Substitutions in a nanobody modelled against a tetratricopeptide repeat protein

Target, a tetratricopeptide repeat protein or one domain of it: MKELSNVDPDLEQSIISIVEDGNVFNVNKNYSSALQNYQKAWALLPEPKLEWELISLWLSGSFYTTYFNLKDYENAKIWAHSKLAATSSDIDTGPYIDLGMVYYELGQYDEAYKYFNAAYECGKARAFKERPKKYLDFYLKETKQKDKK

Starting nanobody (VHH): QVQLVESGGSLVQPGGSLRLSCAASGRTSSIFATGWFRQAPGKEREFVAAIFSFGSRTNYADSAKGRFTLSRDNTKNTVYLQMNSLKPDDTAVYYCAASAMGLLSPRPELYDYWGQGTQVTVSS

A model of the two together, with the target as the first chain:
């Protein structure tokens, strides 16, 4: 992972400003304007876009949260995968939970289970804390059934 | 799960200085802003200051400008609030809060994680 501030600090500052403007739109539930800002910031990231420490993760998360709130789970899925790719820590369960949640909402339960299991192996039930109870309940039910086989 | 633990609250004389720490643990890569709020007895929780997790962006309440300074050490997942020229009106429980969205907002409802608080008392 590379730090954009070490390569081009003026560009990093510009991208941060654009994402923050998008986040203001997001708080006001103007999701269309929020996404336009995130797309503008994404276009400014140098290739490869997912190798920039913190900023790639932050921007991918901004996209994911916005699409998930819109219930646009196909686009939320794309950005959940980007979040996982931009994460440098194997013990961060957040991206795995996000992937599990989006696959669950798409009805893709085998994929949802796979990602929830990755999260559970790292953080057990604590990985699901402050998320809707249905996701942990789904995981535990599926685990119990698989253990019987 | 993100845990926030404040420390450094103490009794100090007017005009004195104090540094508060907010140490984060758990899913710290999901935190993009850290803020300080305070609550005096019988009053509502008041925004003090917030700092972005990378870059140089900060937001200070008018009551903090010129007296309080935020800094961070990302290697320790810790944010510091340096408080100078302390006044009796600064007496409060100080709370650390973290935002996954990364907004430097004065609105407490926009912060996802909260610490237990640390008491600062500026003696009369």

Residues are numbered sequentially along each chain, not by an antibody scheme. All structures and binding effects were computed, and would have to be confirmed by experiment.

The site spanned several target helices and adjoining loops. The nanobody's CDR2 lay against a hydrophobic patch of target Ile16, Leu54, Ile55 and Trp58, with Glu20 at its edge, and CDR3 covered target Asn23 and Val27. CDR1 reached from target Leu57 and Trp58 to the loop containing Asp92. The starting nanobody served as the first working design, and each trial was built on and compared with the working design of the time.

Trial 1. Thr28Pro replaced a CDR1 residue that had no persistent contact with the target. In this variant, predicted recognition of the target was essentially intact. Proline made no lasting contact either, suggesting that this position tolerated a more constrained backbone without profiting from it. The substitution was not kept.

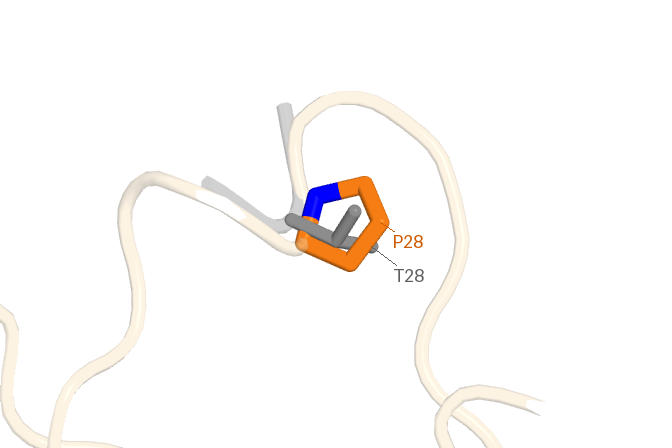
Thr28Pro, with the old side chain in gray and the new in orange; target residues, blue in the close-ups, are too distant to be drawn here. In every panel, a dashed line is a polar contact in that particular model; only those that persist from model to model count as bonds in the text.

Trial 2. Thr28Pro/Phe54Leu paired the proline with a smaller side chain in CDR2, where Phe54 had rested on target Ile16, Leu54, Ile55 and Trp58. The computed effect on binding was unfavorable, and the variant could not be placed reliably on the target. Since proline alone had been neutral, the likelier cause was that leucine filled the hydrophobic patch less well in this setting. The working design stood.

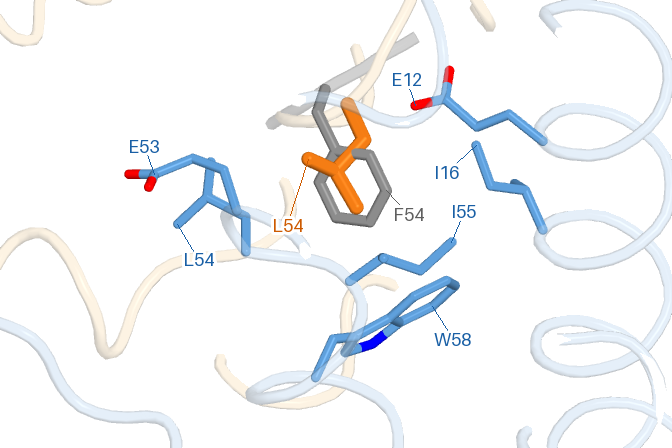
Phe54Leu near target Ile16, Leu54, Ile55 and Trp58.

Trial 3. Arg27Ser/Phe52Leu/Phe54Leu shortened three side chains. In CDR1, Arg27 had lain against target Thr93, near the like charge of Arg131. In CDR2, Phe52 had touched target Ile16 and Trp58, beside Phe54 on the hydrophobic patch. With these substitutions, the binder was predicted to hold the target far less firmly. No dependable model of the complex emerged, so the loss could not be traced to any one residue, and the set was discarded.

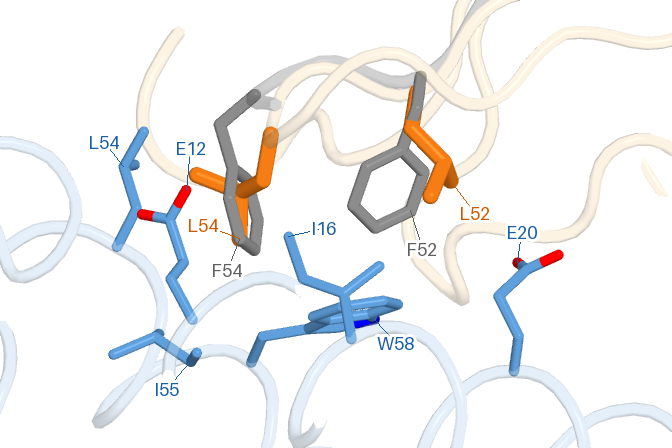
Phe52Leu and Phe54Leu with target Ile16, Glu20, Leu54, Ile55 and Trp58.

Trial 4. Thr28Pro/Phe52Leu/Phe54Leu again replaced both phenylalanines facing target Ile16 and Trp58, this time with proline in place of the non-contacting Thr28 and with Arg27 retained. What this produced was tighter predicted binding. Binder Leu52 met target Glu20 and Trp58, binder Leu54 kept Ile16, Ile55 and Trp58, and Pro28 stayed clear of the target. The only difference from trial 2 was Phe52Leu, so that substitution helped in this background, perhaps because two leucines fitted around the target's Trp58 better than a mixed pair. The contacts did not explain the contrast with trial 3. This variant became the working design.

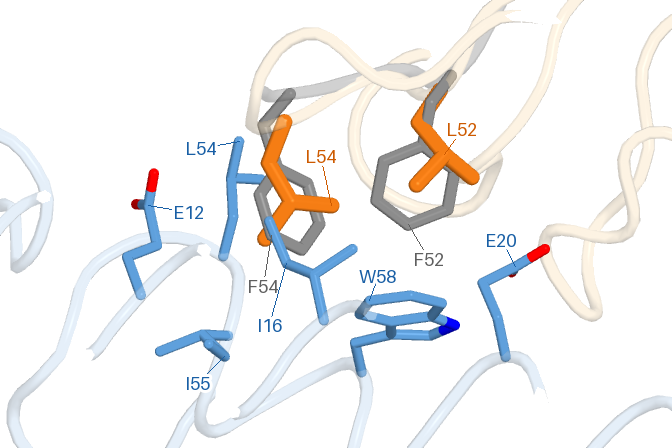
Phe52Leu and Phe54Leu beside target Ile16, Glu20, Ile55 and Trp58.

Trial 5. Ser53Tyr/Ser56Asn altered two peripheral CDR2 serines, which had only grazed target Leu54 and Gln13, respectively. The pair improved modelled binding. Tyr53 still only brushed target Leu54, and Asn56 had no stable partner, but their neighbors changed. The backbone of binder Gly55 and binder Arg57 formed hydrogen bonds to target Gln13. Arg57 also settled on target Ile16, while it and binder Leu52 stopped packing against Glu20. The benefit was therefore probably indirect, through a reseating of the loop, and could not be assigned to either substitution. Both were carried forward.

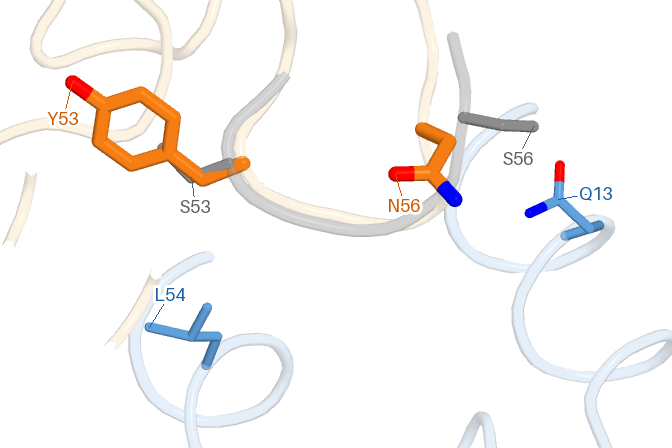
Ser53Tyr and Ser56Asn with target Gln13 and Leu54.

Trial 6. Arg27Ser was next tried alone. In the working design, Arg27 hydrogen-bonded to target Thr93 and the backbone of Ala127, and still sat near Arg131. The substitution was predicted to help binding. Ser27 hydrogen-bonded to target Asp92 and the backbone of Gly94. The binder's N-terminus also engaged, with the Gln1 backbone bonding to target Arg126 and Glu130, and Gln3 lying against Arg126. Packing was lost between binder Leu110 and target Val27, and between the Leu54 residues of the two chains. Serine plausibly relieved charge repulsion and made room for the N-terminus. It was adopted, and its presence in trial 3 showed how much the surrounding sequence mattered.

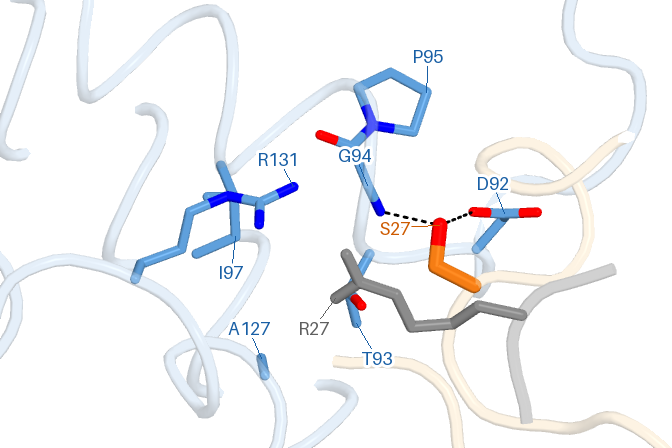
Arg27Ser among target Asp92, Thr93, Gly94, Ala127 and Arg131.

Trial 7. Phe32Gln/Leu110Lys made two hydrophobic positions polar. Phe32, in CDR1, had packed against target Leu57 and Trp58, whereas Leu110, in CDR3, had only skimmed target Val27. Predicted recognition of the target was much poorer, and the variant had no well-defined binding position. Removing an aromatic ring from a nonpolar surface was a plausible cause, although the lysine was not tested separately. Neither was kept.

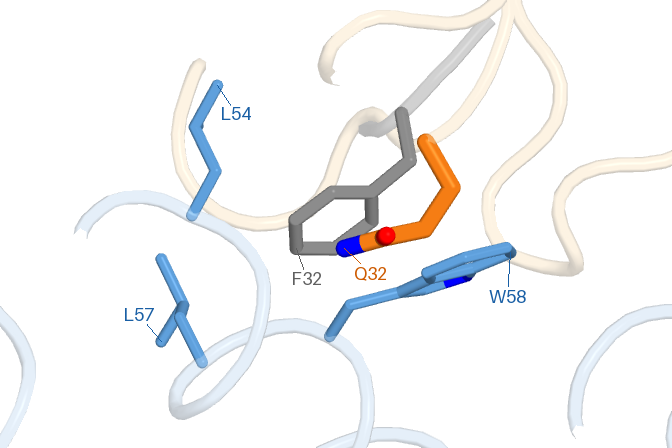
Phe32Gln near target Leu54, Leu57 and Trp58, with the variant laid onto the earlier design's pose.

Trial 8. Tyr53Phe/Gly102Phe/Tyr113Phe introduced three phenylalanines. Binder Tyr53 and Gly102 had lightly touched target Leu54 and Trp58, respectively, and Tyr113, in CDR3, had leaned on target Glu130. The computed effect was strongly unfavorable, with no trustworthy arrangement of the complex. A ring in place of Gly102 may have crowded the target's Trp58 or distorted CDR3, but the loss of either tyrosine hydroxyl could also have contributed. The working design was unchanged.

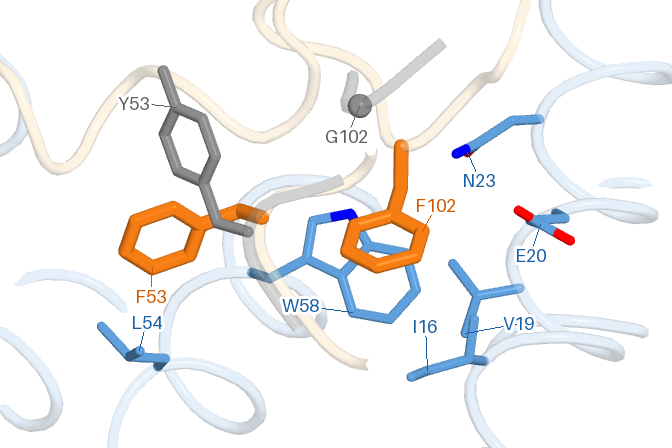
Gly102Phe and Tyr53Phe with target Ile16, Val19, Glu20, Asn23, Leu54 and Trp58.

Trial 9. Arg57Tyr replaced a CDR2 residue that by now hydrogen-bonded to target Gln13 and Ser17, lay across Ile16 and formed a salt bridge with Glu20. With tyrosine, the binder was expected to hold the target much less firmly. Tyr57 packed on target Gln13 and Ile16 and kept a hydrogen bond to Gln13, but the links to Ser17, Glu20 and the Gln13 backbone disappeared, as did the bond from binder Gly55. A neutral ring apparently could not match arginine's reach, charge and hydrogen-bond donors along this helix. Arg57 was retained.

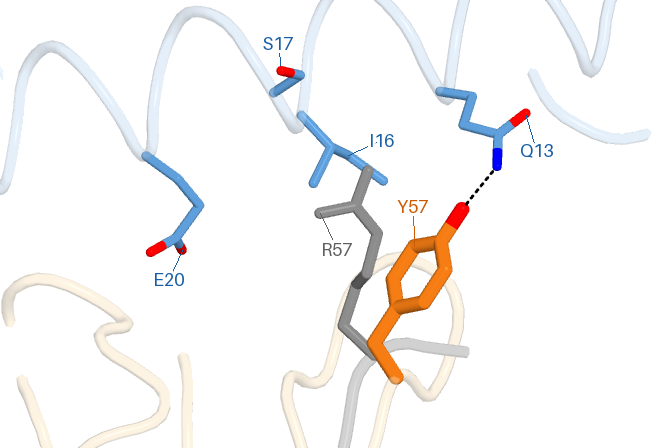
Arg57Tyr facing target Gln13, Ile16, Ser17 and Glu20.

Trial 10. Ser29Tyr/Ser30Asn enlarged two CDR1 serines. Ser29 had touched target Leu57 and hydrogen-bonded to Asp92 through both backbone and side chain, while Ser30 had grazed target Lys83 and Gly94. The result was far weaker predicted binding. Tyr29 rested on target Ser89 instead, and Asn30 made only glancing contact with Asp92 and Gly94. The binder's N-terminus lost its links to target Arg126 and Glu130, and added packing by CDR2 and CDR3 did not compensate. Loss of the close serine–aspartate pairing was the likeliest reason, though it was not isolated. The pair was dropped.

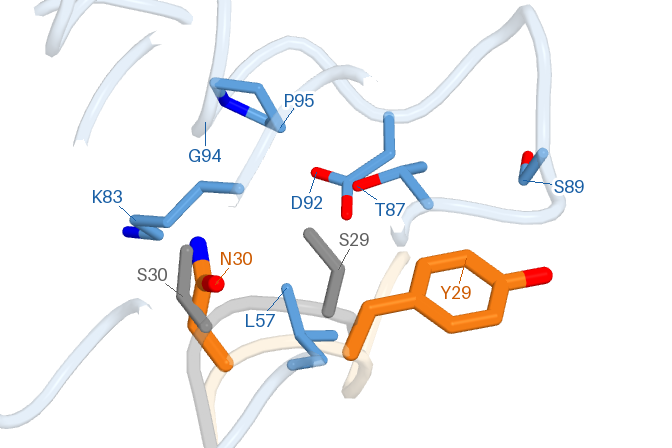
Ser29Tyr and Ser30Asn near target Leu57, Lys83, Ser89, Asp92 and Gly94.

Trial 11. Ser27Arg/Pro28Thr/Asn56Ser restored three starting residues. Ser27 had bonded to target Asp92 and Gly94, Pro28 had just reached Asp92, and Asn56 had lacked a regular contact. The reversions impaired modelled binding. Arg27 lay on target Gly94, again near Arg131, and neither Thr28 nor Ser56 engaged the target. The N-terminal contacts with target Arg126 and Glu130 were lost. This mirrored trial 6 and pointed to position 27, without excluding a role for the other two. The working design was kept.

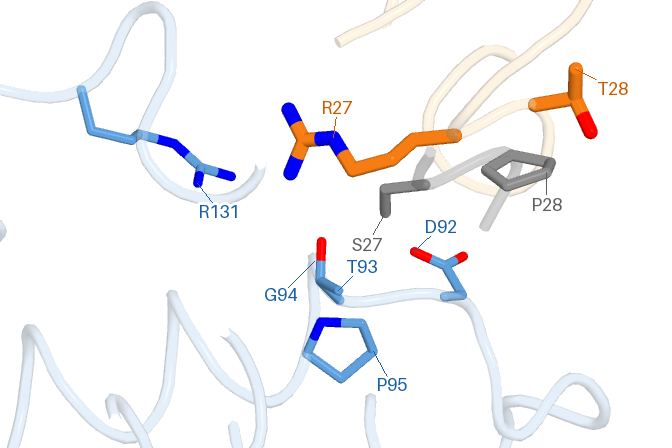
Ser27Arg and Pro28Thr with target Asp92, Thr93, Gly94, Pro95 and Arg131.

Trial 12. Gly55Ala/Arg57Trp changed the CDR2 residues that bonded to target Gln13, Gly55 through its backbone and Arg57 as part of its network with Ser17 and Glu20. The pair was predicted to hurt binding severely. Ala55 merely brushed target Glu12 and Ile16, and Trp57 covered Ile16, Ser17 and Glu20 without hydrogen bonds or a salt bridge. As with tyrosine, aromatic packing seemed a poor exchange for arginine's polar interactions, and alanine may also have disturbed a turn suited to glycine. Neither was adopted.

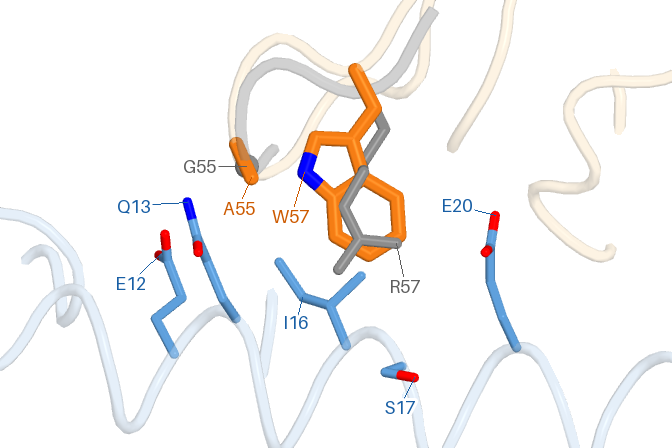
Arg57Trp and Gly55Ala along target Glu12, Gln13, Ile16, Ser17 and Glu20.

Trial 13. Ser27Arg/Leu52Phe/Leu54Phe reverted the serine that bonded to target Asp92 and Gly94, along with both leucines on the hydrophobic patch around target Trp58. Computed recognition of the target was far poorer. The rings extended the packing, Phe52 to target Ile16 and Phe54 to target Leu54. However, Arg27 only rested against Asp92, and the binder lost the Gly26 backbone bond to target Thr93, the Gln1 bond to Glu130 and the Gln3 contact with Arg126. Extra hydrophobic contact evidently did not offset these losses, and the rings may themselves have shifted the fit. The reversions were rejected.

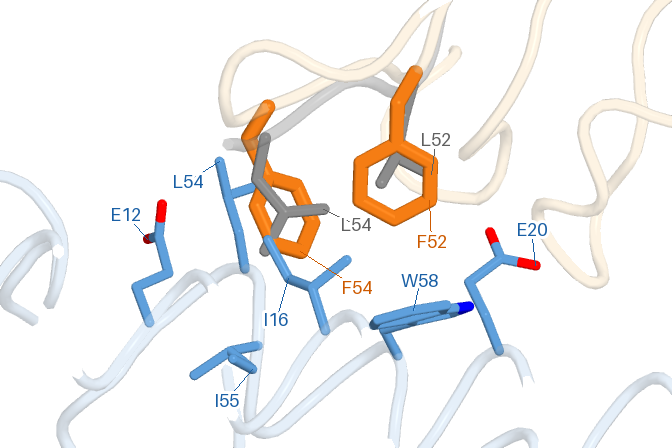
Leu52Phe and Leu54Phe against target Ile16, Leu54, Ile55 and Trp58.

Trial 14. Ser27Asn/Tyr53Trp enlarged both the serine bonded to target Asp92 and Gly94 and the tyrosine at the fringe of target Leu54. The predicted effect on binding was unfavorable. Trp53 remained marginal, while Asn27 touched Asp92 without serine's hydrogen bonds, and the N-terminal contacts with target Arg126 and Glu130 were again lost. Because asparagine is uncharged, this suggested that size mattered at position 27 as well as charge, although Trp53 may have shared responsibility. The working design stood.

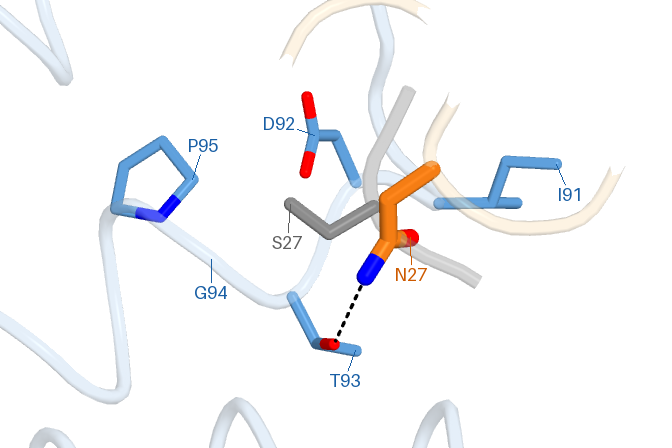
Ser27Asn beside target Ile91, Asp92, Thr93, Gly94 and Pro95.

Trial 15. Leu52Trp placed the largest side chain where binder Leu52 had packed against target Trp58. With it, the binder was predicted to hold the target far less firmly, and no reliable complex was obtained. The indole was probably too bulky for the space beside the target's tryptophan, consistent with the advantage of leucine over phenylalanine in trial 4. Leu52 was retained.

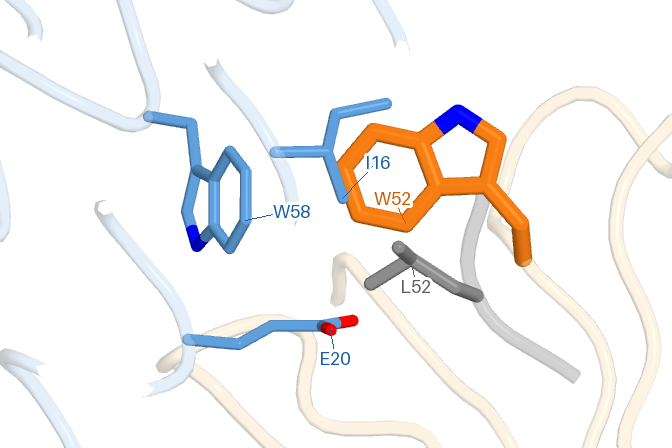
Leu52Trp with target Ile16, Glu20 and Trp58.

The best design overall came from trial 6 and carried Arg27Ser/Thr28Pro/Phe52Leu/Ser53Tyr/Phe54Leu/Ser56Asn. Its interface was modelled with confidence, and its predicted binding was far better than that of the starting nanobody.

Final nanobody: QVQLVESGGSLVQPGGSLRLSCAASGSPSSIFATGWFRQAPGKEREFVAAILYLGNRTNYADSAKGRFTLSRDNTKNTVYLQMNSLKPDDTAVYYCAASAMGLLSPRPELYDYWGQGTQVTVSS

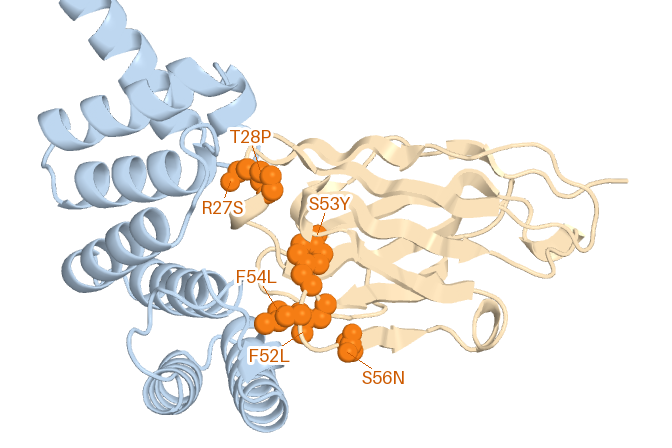
The whole final complex, with the target in pale blue, the binder in pale orange and the side chains that differ from the start as orange spheres.

For this target, the predictions favored a hydrophobic center of moderate bulk, flanked by closely fitted polar contacts. At the center, binder Phe32, Leu52 and Leu54 surrounded target Trp58, with leucine at 54 favored only alongside leucine at 52. Binder Met101 and Leu103, which were never varied, covered the adjacent surface at target Val27. On one flank, the target's Gln13–Glu20 helix was best served by arginine at binder position 57, with glycine at 55. On the other, target Asp92 was best met by small hydroxyl side chains at binder positions 27 and 29, with the N-terminus free to reach target Arg126 and Glu130. Binder Pro28, Tyr53 and Asn56 made little direct contact and may have acted through loop shape. The predictions argued against aromatic rings at 57, tryptophan at 52, and a long or positive side chain at 27 near target Arg131. Less certainly, because these changes came only in combinations, they also disfavored bulk at 29 or 102 and a polar residue at 32.